Recognition of a TetR family regulator by a helical minibinder

The target is a bacterial transcriptional regulator of the TetR family. Its binding site is a largely helical surface, where aromatic and aliphatic side chains lie beside polar groups and a short loop. All structures and binding effects described here come from computation, and none has been measured at the bench.

The target sequence is: MPRPKEDEREDVRALVLEKAKALFLRIGYNKITMRKIAEEIGYTPGTIYLYFKNKEEILYELHNQGFELLYQYKLNVARAANSSAFDRLREGGKTYLAFAFDHPDYYELMFNMPEPHHFLTCLQEAESGERGVTQIDYAMRSYEFLKQTILDCISEGSLPDADPDVMTFAFWSFVHGVVSLTIRKRIPYPQAASQAFAVAAIDFFMHIIHQQLSHTEHKELS

The starting binder, of 65 residues, is: MSELVKFLESLAEDAIERGNDPLVFLTLALMETYAQFFVEDEDEAEEVQRIIDEIIEEWAKRAKS

Computed backbone of the complex, before any changes:
């Protein structure tokens, strides 16, 4: 009995995404071609073009998958609505680590491909109101979530009343660096210890911030 | 920017000397993000990555002793 080709097309599309992800990570995005992807899964380039216009469209879909997953992690932090904004910021950093440790492949794609500057360029265009073909999607939602948490910290007095965009980039930059060093195994600890130490580094950073950046001394830490 | 890297390198070296591992990690994390996102010159970015590797090597030696 012949089977519907629709199910075969869905399976092929998913296989293209899976194999392209592996190739981008193993060989590097710039060196991979649609022909190489087709070879890896045993199809012609023409067959791959039925599903994706170019490798940029494949990467875009993989980015979307990664940022959607990150967004789901962030929703779990939002459910702790009875905590202070500063506690949500701390837990948000740890949740970001959890995402990156659970999904290091997506993390590399999201922030380093096609190149690191691409991510910042997309954020900058969205902030300035330029309406390029930027698919303001889960990446922008994640950024705005962090920025709103920073604003809430300022409002409750746990962070100084200063430029929230600068603070948002500073917090992201620290957490990203922790993730990057850990995932790339660039620190002198075994992997399991490295992840635990990364979590402790976030707690240490948040402790320093609390002690040094509060512009008023108060007993009510939220 | 080279002044920022020199400052962070000095801070990391001091933190290693004091055995303040979280501060070493914090400093390296900032240098990593800086090299990846805020340096467009490939030669400069490679130099910062080389400095990171040197600090990590020194840090590893101190952890052993």
């Amino acid at each position: 009995m012949p089977r519907p080709k629709e199910d075969e097309r869905e399976d092929v599309r998913a296989l293209v995404l899976e194999k392209a992800k592996a190739l981008f990570l193993r060989i590097g995005y710039n060196k991979i071609t649609m022909r190489k992807i087709a070879e890896e899964i045993g199809y012609t380039p023409g067959t791959i073009y039925l599903y994706f216009k170019n490798k940029e469209e494949i990467l875009y879909e993989l980015h979307n998958q990664g940022f959607e997953l990150l967004y789901q992690y962030k929703l779990n932090v939002a459910r702790a609505a009875n905590s202070s904004a500063f506690d949500r910021l701390r837990e948000g950093g740890k949740t970001y680590l959890a995402f990156a440790f659970d999904h290091p492949d997506y993390y590399e794609l999201m922030f380093n491909m096609p190149e690191p500057h691409h991510f910042l360029t997309c954020l900058q265009e969205a902030e300035s109101g330029e309406r390029g073909v930027t698919q303001i999607d889960y990446a922008m939602r994640s950024y705005e979530f962090l920025k709103q948490t920073i604003l809430d910290c300022i409002s409750e007095g746990s962070l100084p009343d200063a430029d929230p965009d600068v603070m948002t980039f500073a917090f992201w930059s620290f957490v990203h660096g922790v993730v990057s060093l850990t995932i790339r195994k660039r620190i002198p600890y075994p992997q399991a210890a490295s992840q635990a130490f990364a979590v402790a580094a976030i707690d240490f950073f948040m402790h320093i911030i609390h002690q040094q950046l509060s512009h008023t001394e108060h007993k009510e830490l939220s | 920017m080279s002044e920022l890297v020199k400052f962070l390198e000095s801070l990391a070296e001091d933190a290693i000397e004091r055995g303040n591992d979280p501060l070493v990690f914090l400093t390296l994390a900032l240098m990593e993000t800086y090299a990846q996102f805020f340096v467009e010159d490939e030669d400069e970015a490679e130099e910062v990555q080389r400095i990171i590797d040197e600090i990590i090597e020194e840090w590893a030696k101190r952890a052993k002793s």

Residues numbered above 100 belong to the target, and all others named here to the binder. At the start, the binder's second helix lays Pro22, Phe25, Leu26, Ala29 and Leu30 against a hydrophobic patch that includes Phe174, Val178 and Phe197. Further along, Glu32, Thr33 and Gln36 make polar contacts, while the third helix meets the loop from Arg186 to Tyr189. Each step modifies the baseline, the best design so far, and is compared with it.

In the first step, A29V+Q49D is estimated to diminish binding. Ala29 sits against Phe174, Gly177 and Val178, and Gln49 hydrogen-bonds to Arg186. The variant cannot be placed reliably on the target. A branched valine may crowd the target helix, although its effect cannot be separated from that of shortening residue 49.

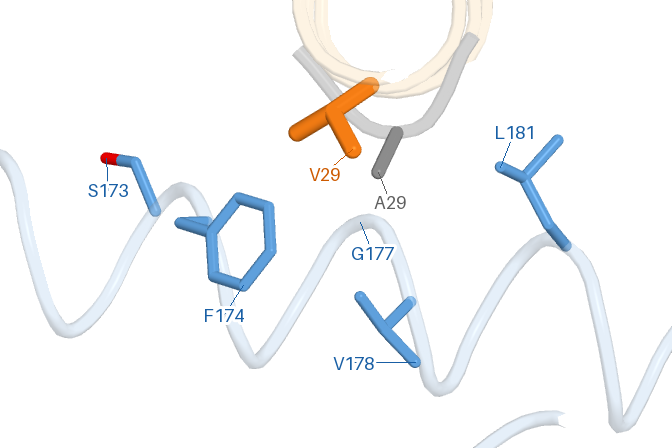
A29V beside target Phe174, Gly177 and Val178, with the old side chain gray, the new one orange and target residues blue. These views use one predicted model apiece and draw its polar contacts as dashes; the text goes by what most predictions agree on, which may be fewer bonds.

Relative to the baseline, P22K+A45S makes a better predicted binder, and both substitutions are carried forward. Lys22 keeps the proline's contacts with Phe197 and Phe204, plausibly through its methylene chain, and Leu26 now reaches Ala201. Residue 45, in the third helix, has no steady target contact in either form. Neither substitution can be credited alone.

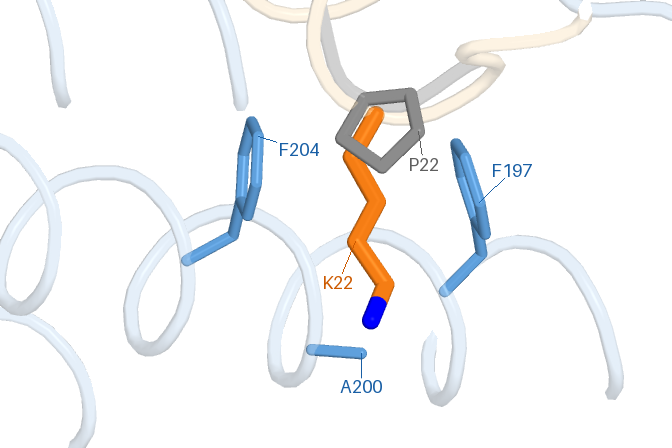
P22K beside target Phe197, Ala200 and Phe204.

Were the binder to take on F25M+L28W, the expected result would be a large loss of binding. Phe25 lies among hydrophobic residues including Val178, Ile187 and Phe197, whereas Leu28 only grazes Leu181. No dependable binding arrangement emerges, so the cause could be the flexible methionine, the bulky tryptophan or both.

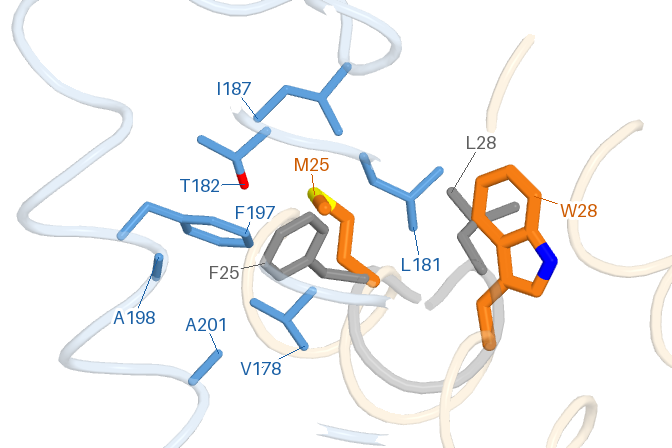
F25M+L28W beside target Val178, Leu181, Ile187 and Phe197.

Given L26M+A29W+Q36T, predicted binding drops sharply. In the baseline, Leu26 meets Phe174, Ala201, Phe204 and Phe205, and Gln36 hydrogen-bonds to His176. The variant's position on the target is uncertain. An indole replacing the methyl group against Gly177 is a likely obstacle, but the other substitutions may contribute.

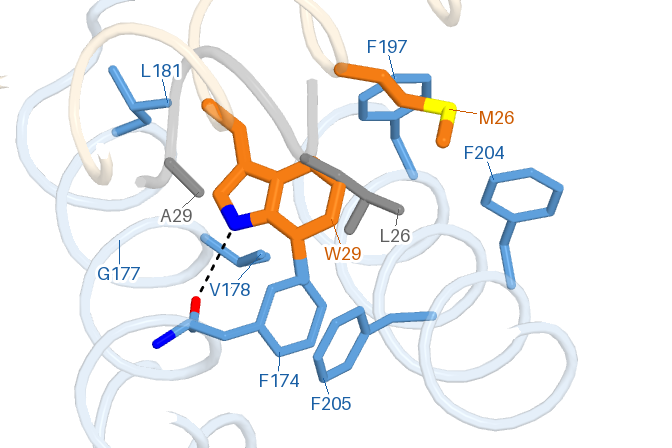
A29W and L26M beside target Phe174, Gly177, Val178 and Phe205.

The model estimates that L30V+E32S weakens binding. Leu30 touches Phe174, while Glu32 hydrogen-bonds to Ser180 and forms salt bridges with Arg184 and Arg186. The new contacts cannot be assigned with confidence, but both side chains are shorter, and serine has no charge to offer the arginines.

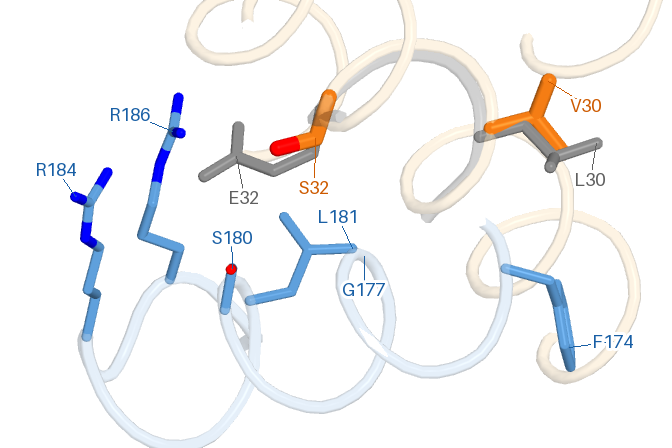
L30V+E32S beside target Phe174, Ser180, Arg184 and Arg186.

A29N alone makes a far poorer predicted binder than the baseline. Ala29 rests on Gly177 and Val178, and with asparagine the complex is no longer well defined. Glycine lacks a side chain and lets helices approach closely, which probably leaves no room for an amide.

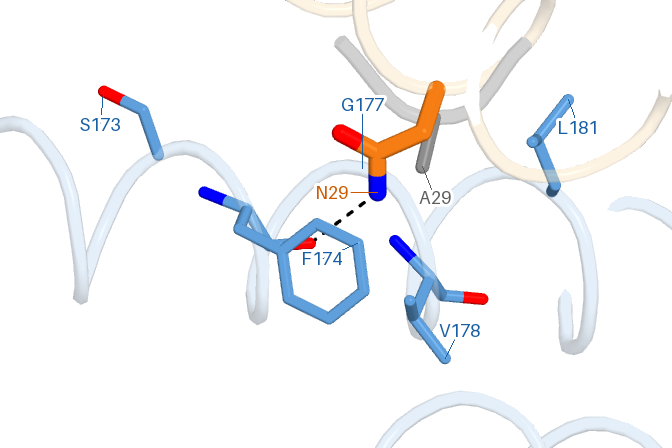
A29N beside target Phe174, Gly177 and Val178.

With L28M, the expected result would be essentially no change in binding. Like leucine, methionine only brushes Leu181, and it also grazes Arg186, which Ile52 now contacts. This peripheral position appears to tolerate a similar hydrophobic chain without benefit, and Leu28 stays.

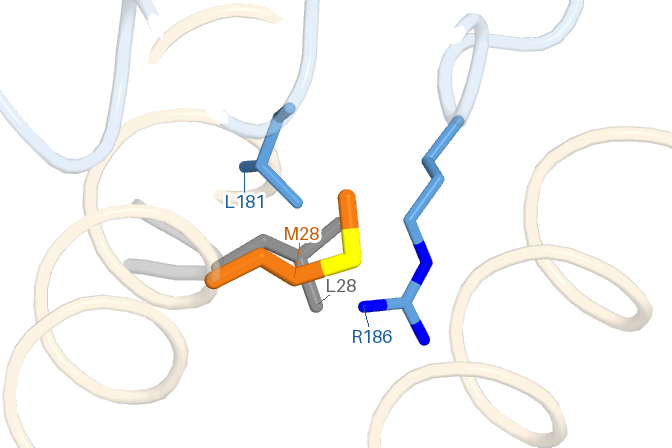
L28M beside target Leu181 and Arg186.

Computed binding, given A29E, falls steeply. The alanine's fit against Gly177 and Val178 gives way to no reliable arrangement. Glutamate presumably adds the cost of burying a charge to that of crowding the helices.

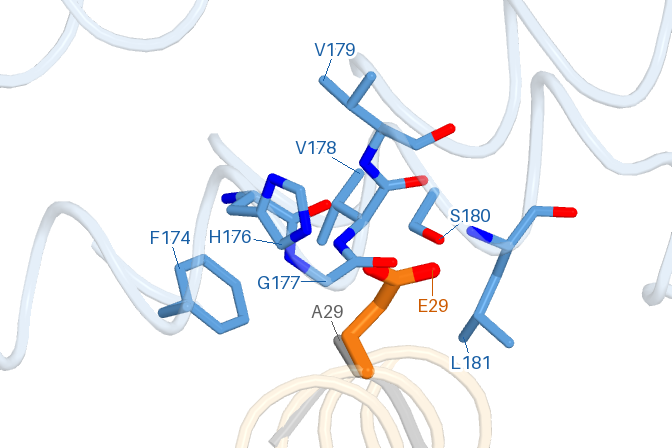
A29E, overlaid on the earlier design's pose, beside target Gly177, Val178 and Leu181.

A29R is also estimated to diminish binding greatly. Again the model finds no trustworthy placement once the methyl group facing Gly177 is replaced. Since neutral, acidic and basic replacements all fare badly, size is the likeliest common cause, perhaps compounded by polarity.

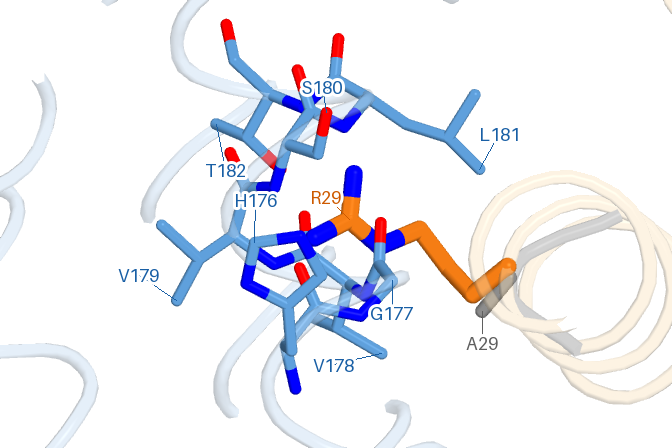
A29R, overlaid on the earlier design's pose, beside target Gly177, Val178 and Leu181.

Relative to the baseline, A63L makes a far better predicted binder and is kept. Ala63, near the end of the third helix, has no lasting contact with the target, but leucine reaches Pro188 and Tyr189. The gain probably comes from covering these rings and so extending the hydrophobic interface along the loop.

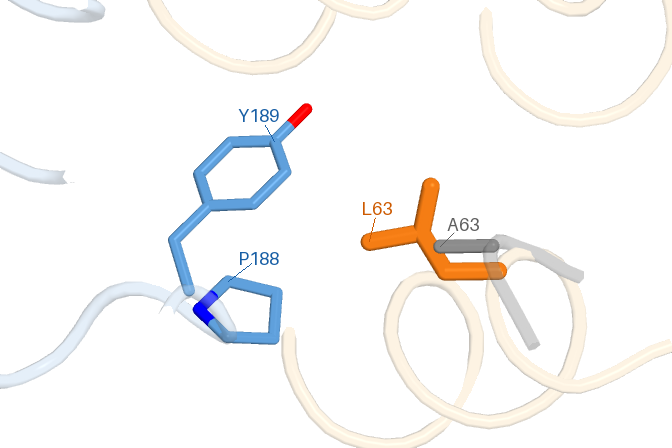
A63L beside target Pro188 and Tyr189.

Adopting F25L is expected to improve binding, and it joins the baseline. Leucine retains Val178, Ile187, Phe197 and Ala201 but gives up Leu181 and Ala198. Elsewhere, Lys22 gains Ala201 and Ile56 gains Pro188, while Trp59 loses Tyr189. The smaller side chain may let the helices settle more comfortably, though the contacts alone do not establish why.

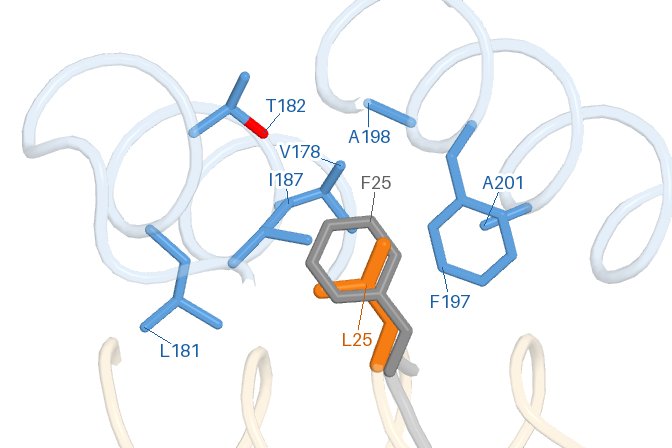
F25L beside target Val178, Ile187, Phe197 and Ala201.

Given K22Q+Q36L+L63I, modelled binding drops substantially. Gln22 keeps most of the lysine's contacts but loses Ala200, and Ile63 still meets Pro188 and Tyr189, though Ile56 leaves Pro188. The clearest chemical change is at position 36, where hydrogen bonds to His176 and Ser180 give way to a nonpolar contact with Pro116. That exchange is a plausible cause, but it is not tested alone.

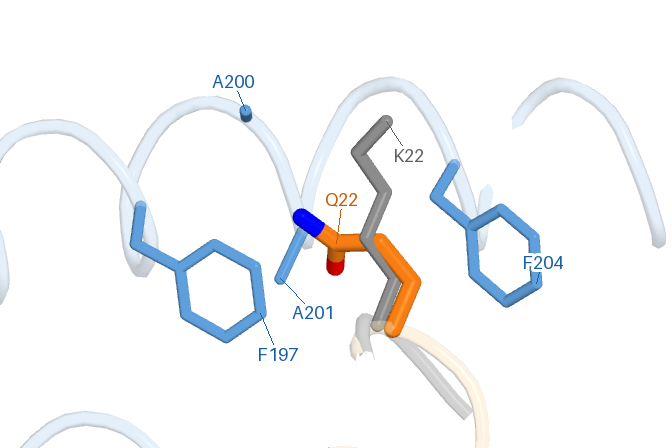
K22Q beside target Phe197, Ala200, Ala201 and Phe204.

The model estimates that L26V reduces binding. Valine keeps Phe204 and Phe205 and trades Ala201 for Phe174. Leu23 gains Phe204 and Ala29 gains Phe174, but Lys22 loses Ala200 and Ala201, and Leu25 loses Val178. Shortening one side chain seems to redistribute packing along the second helix, here at a net cost.

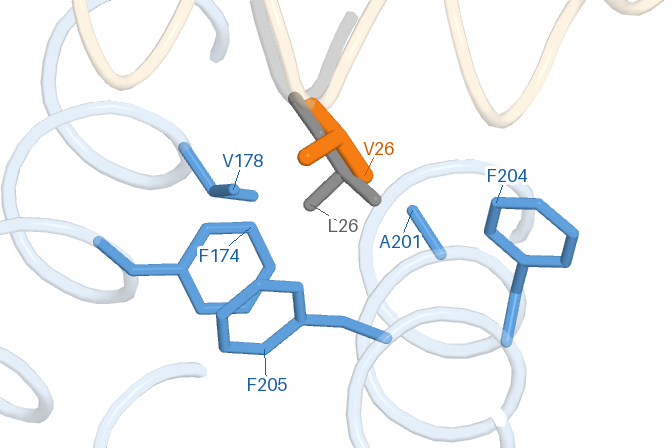
L26V beside target Phe174, Ala201, Phe204 and Phe205.

Compared with the baseline, L23F+L25I+W59F makes a much poorer predicted binder. Phe23 engages Phe204 more fully than leucine does. However, Ile25 loses Val178 and Ala201, Phe59 loses Ile187 and Phe197, and Lys22 leaves Ala200 and Ala201. Thinner packing at the centre apparently outweighs the gain at the edge.

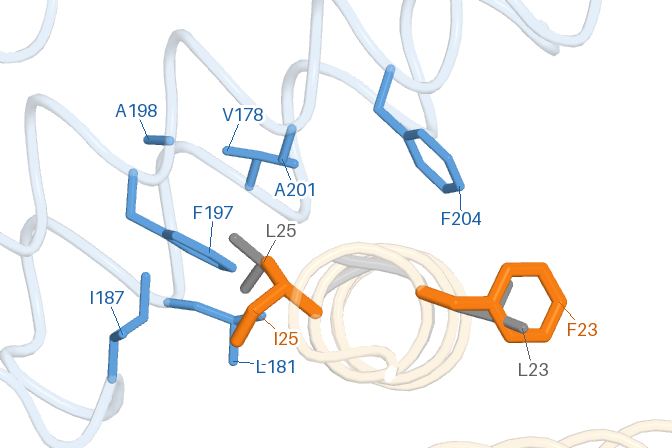
L25I and L23F beside target Val178, Ile187, Phe197 and Phe204.

Were the binder to take on D21E+L30M+I56Y, a loss of binding would be expected. Glu21 preserves the hydrogen bond to Tyr189, Tyr56 adds Ile187 and Leu25 regains Leu181, but Met30 loses hold of Phe174. Arg186 also loses its salt bridge with Glu32 and its hydrogen bond with Gln49, which turns to Arg184. Either the lost packing or the disturbed polar network could be responsible.

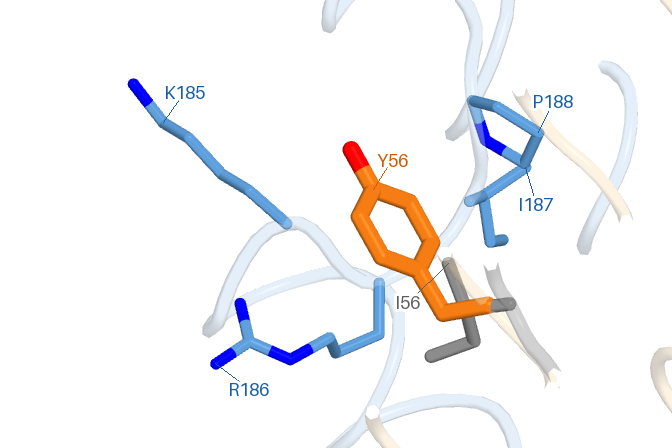
I56Y beside target Arg186, Ile187 and Pro188.

Predicted binding, given T33R+Q49E, declines sharply. Thr33 hydrogen-bonds to the backbone of Ser173 and Gly177, whereas arginine forfeits those bonds and brings a positive charge close to Arg184. Glu49 forms a salt bridge with Arg186, but Glu32 loses its own, along with its packing against Gly177 and Ser180. The new ion pair seems poor compensation for these disruptions.

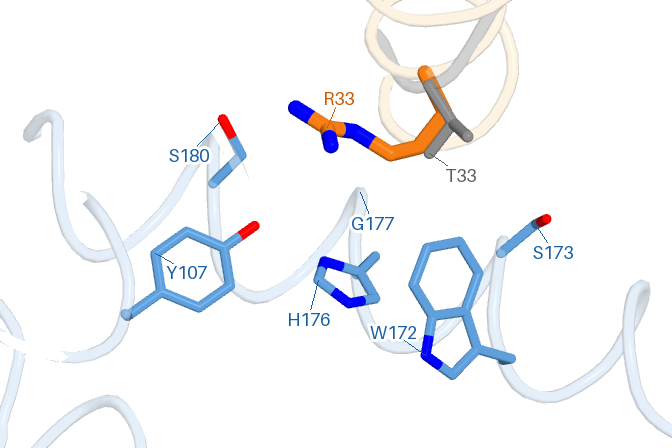
T33R beside target Ser173, His176 and Gly177.

L26V+L30F+A35S is estimated to boost binding, and all three substitutions enter the baseline. Where Leu30 touches only Phe174, Phe30 also reaches Ser173 and Phe205. Val26 shifts the neighbouring contacts much as before, Ile56 loses Pro188, and residue 35 still has no steady target partner. Because L26V alone is unfavourable, the aromatic ring is the likeliest source of the gain.

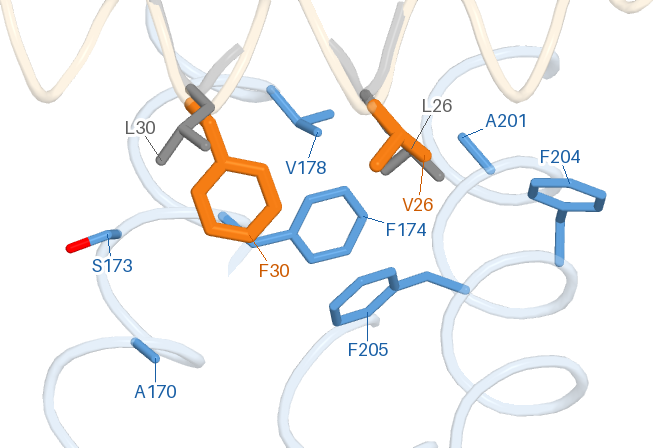
L26V and L30F beside target Ser173, Phe174, Phe204 and Phe205.

Relative to this baseline, the reversion F30L makes a poorer predicted binder, so Phe30 stays. Leucine keeps Phe174 but loses Ser173 and Phe205. This isolates the benefit of phenylalanine in the presence of Val26 and Ser35, without showing whether either of those helps.

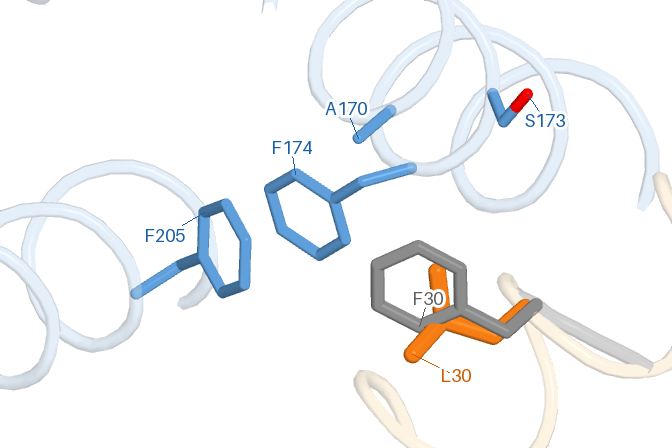
F30L beside target Ser173, Phe174 and Phe205.

The best design overall carries P22K+F25L+L26V+L30F+A35S+A45S+A63L. Its interface is confidently modelled, and it is predicted to bind far better than the starting binder.

Its sequence is: MSELVKFLESLAEDAIERGNDKLVLVTLAFMETYSQFFVEDEDESEEVQRIIDEIIEEWAKRLKS

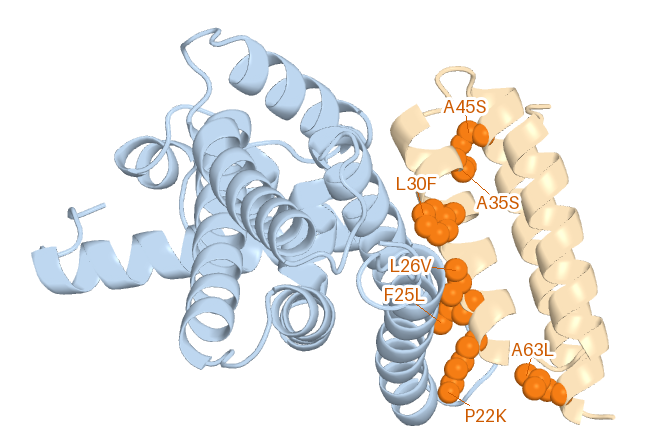
The final complex, with the target pale blue, the binder pale orange and side chains that differ from the start as orange spheres.

For this target, the predictions favour a closely fitted hydrophobic face on the binder's second helix. Leucine suits position 25, against Ile187, Phe197 and Ala201, and phenylalanine suits position 30, against Phe174 and Phe205, with an aliphatic residue at 26 and Phe37 resting near Trp172. Position 29 is best left as alanine opposite Gly177, since every variant with a larger residue there fares worse. On the third helix, Leu63 extends the coverage of the target loop begun by Trp59, giving the clearest predicted gain from a single substitution.

The predictions also favour keeping the polar contacts: an acid at 32 for Arg184 and Arg186, threonine at 33 for the target backbone, and glutamine at 36 for His176 and Ser180, although the evidence for these comes from combined substitutions. The changes to avoid are bulk or charge at 29 and, less certainly, a positive charge at 33, a smaller ring at 59, and replacements that strip away those hydrogen bonds and salt bridges.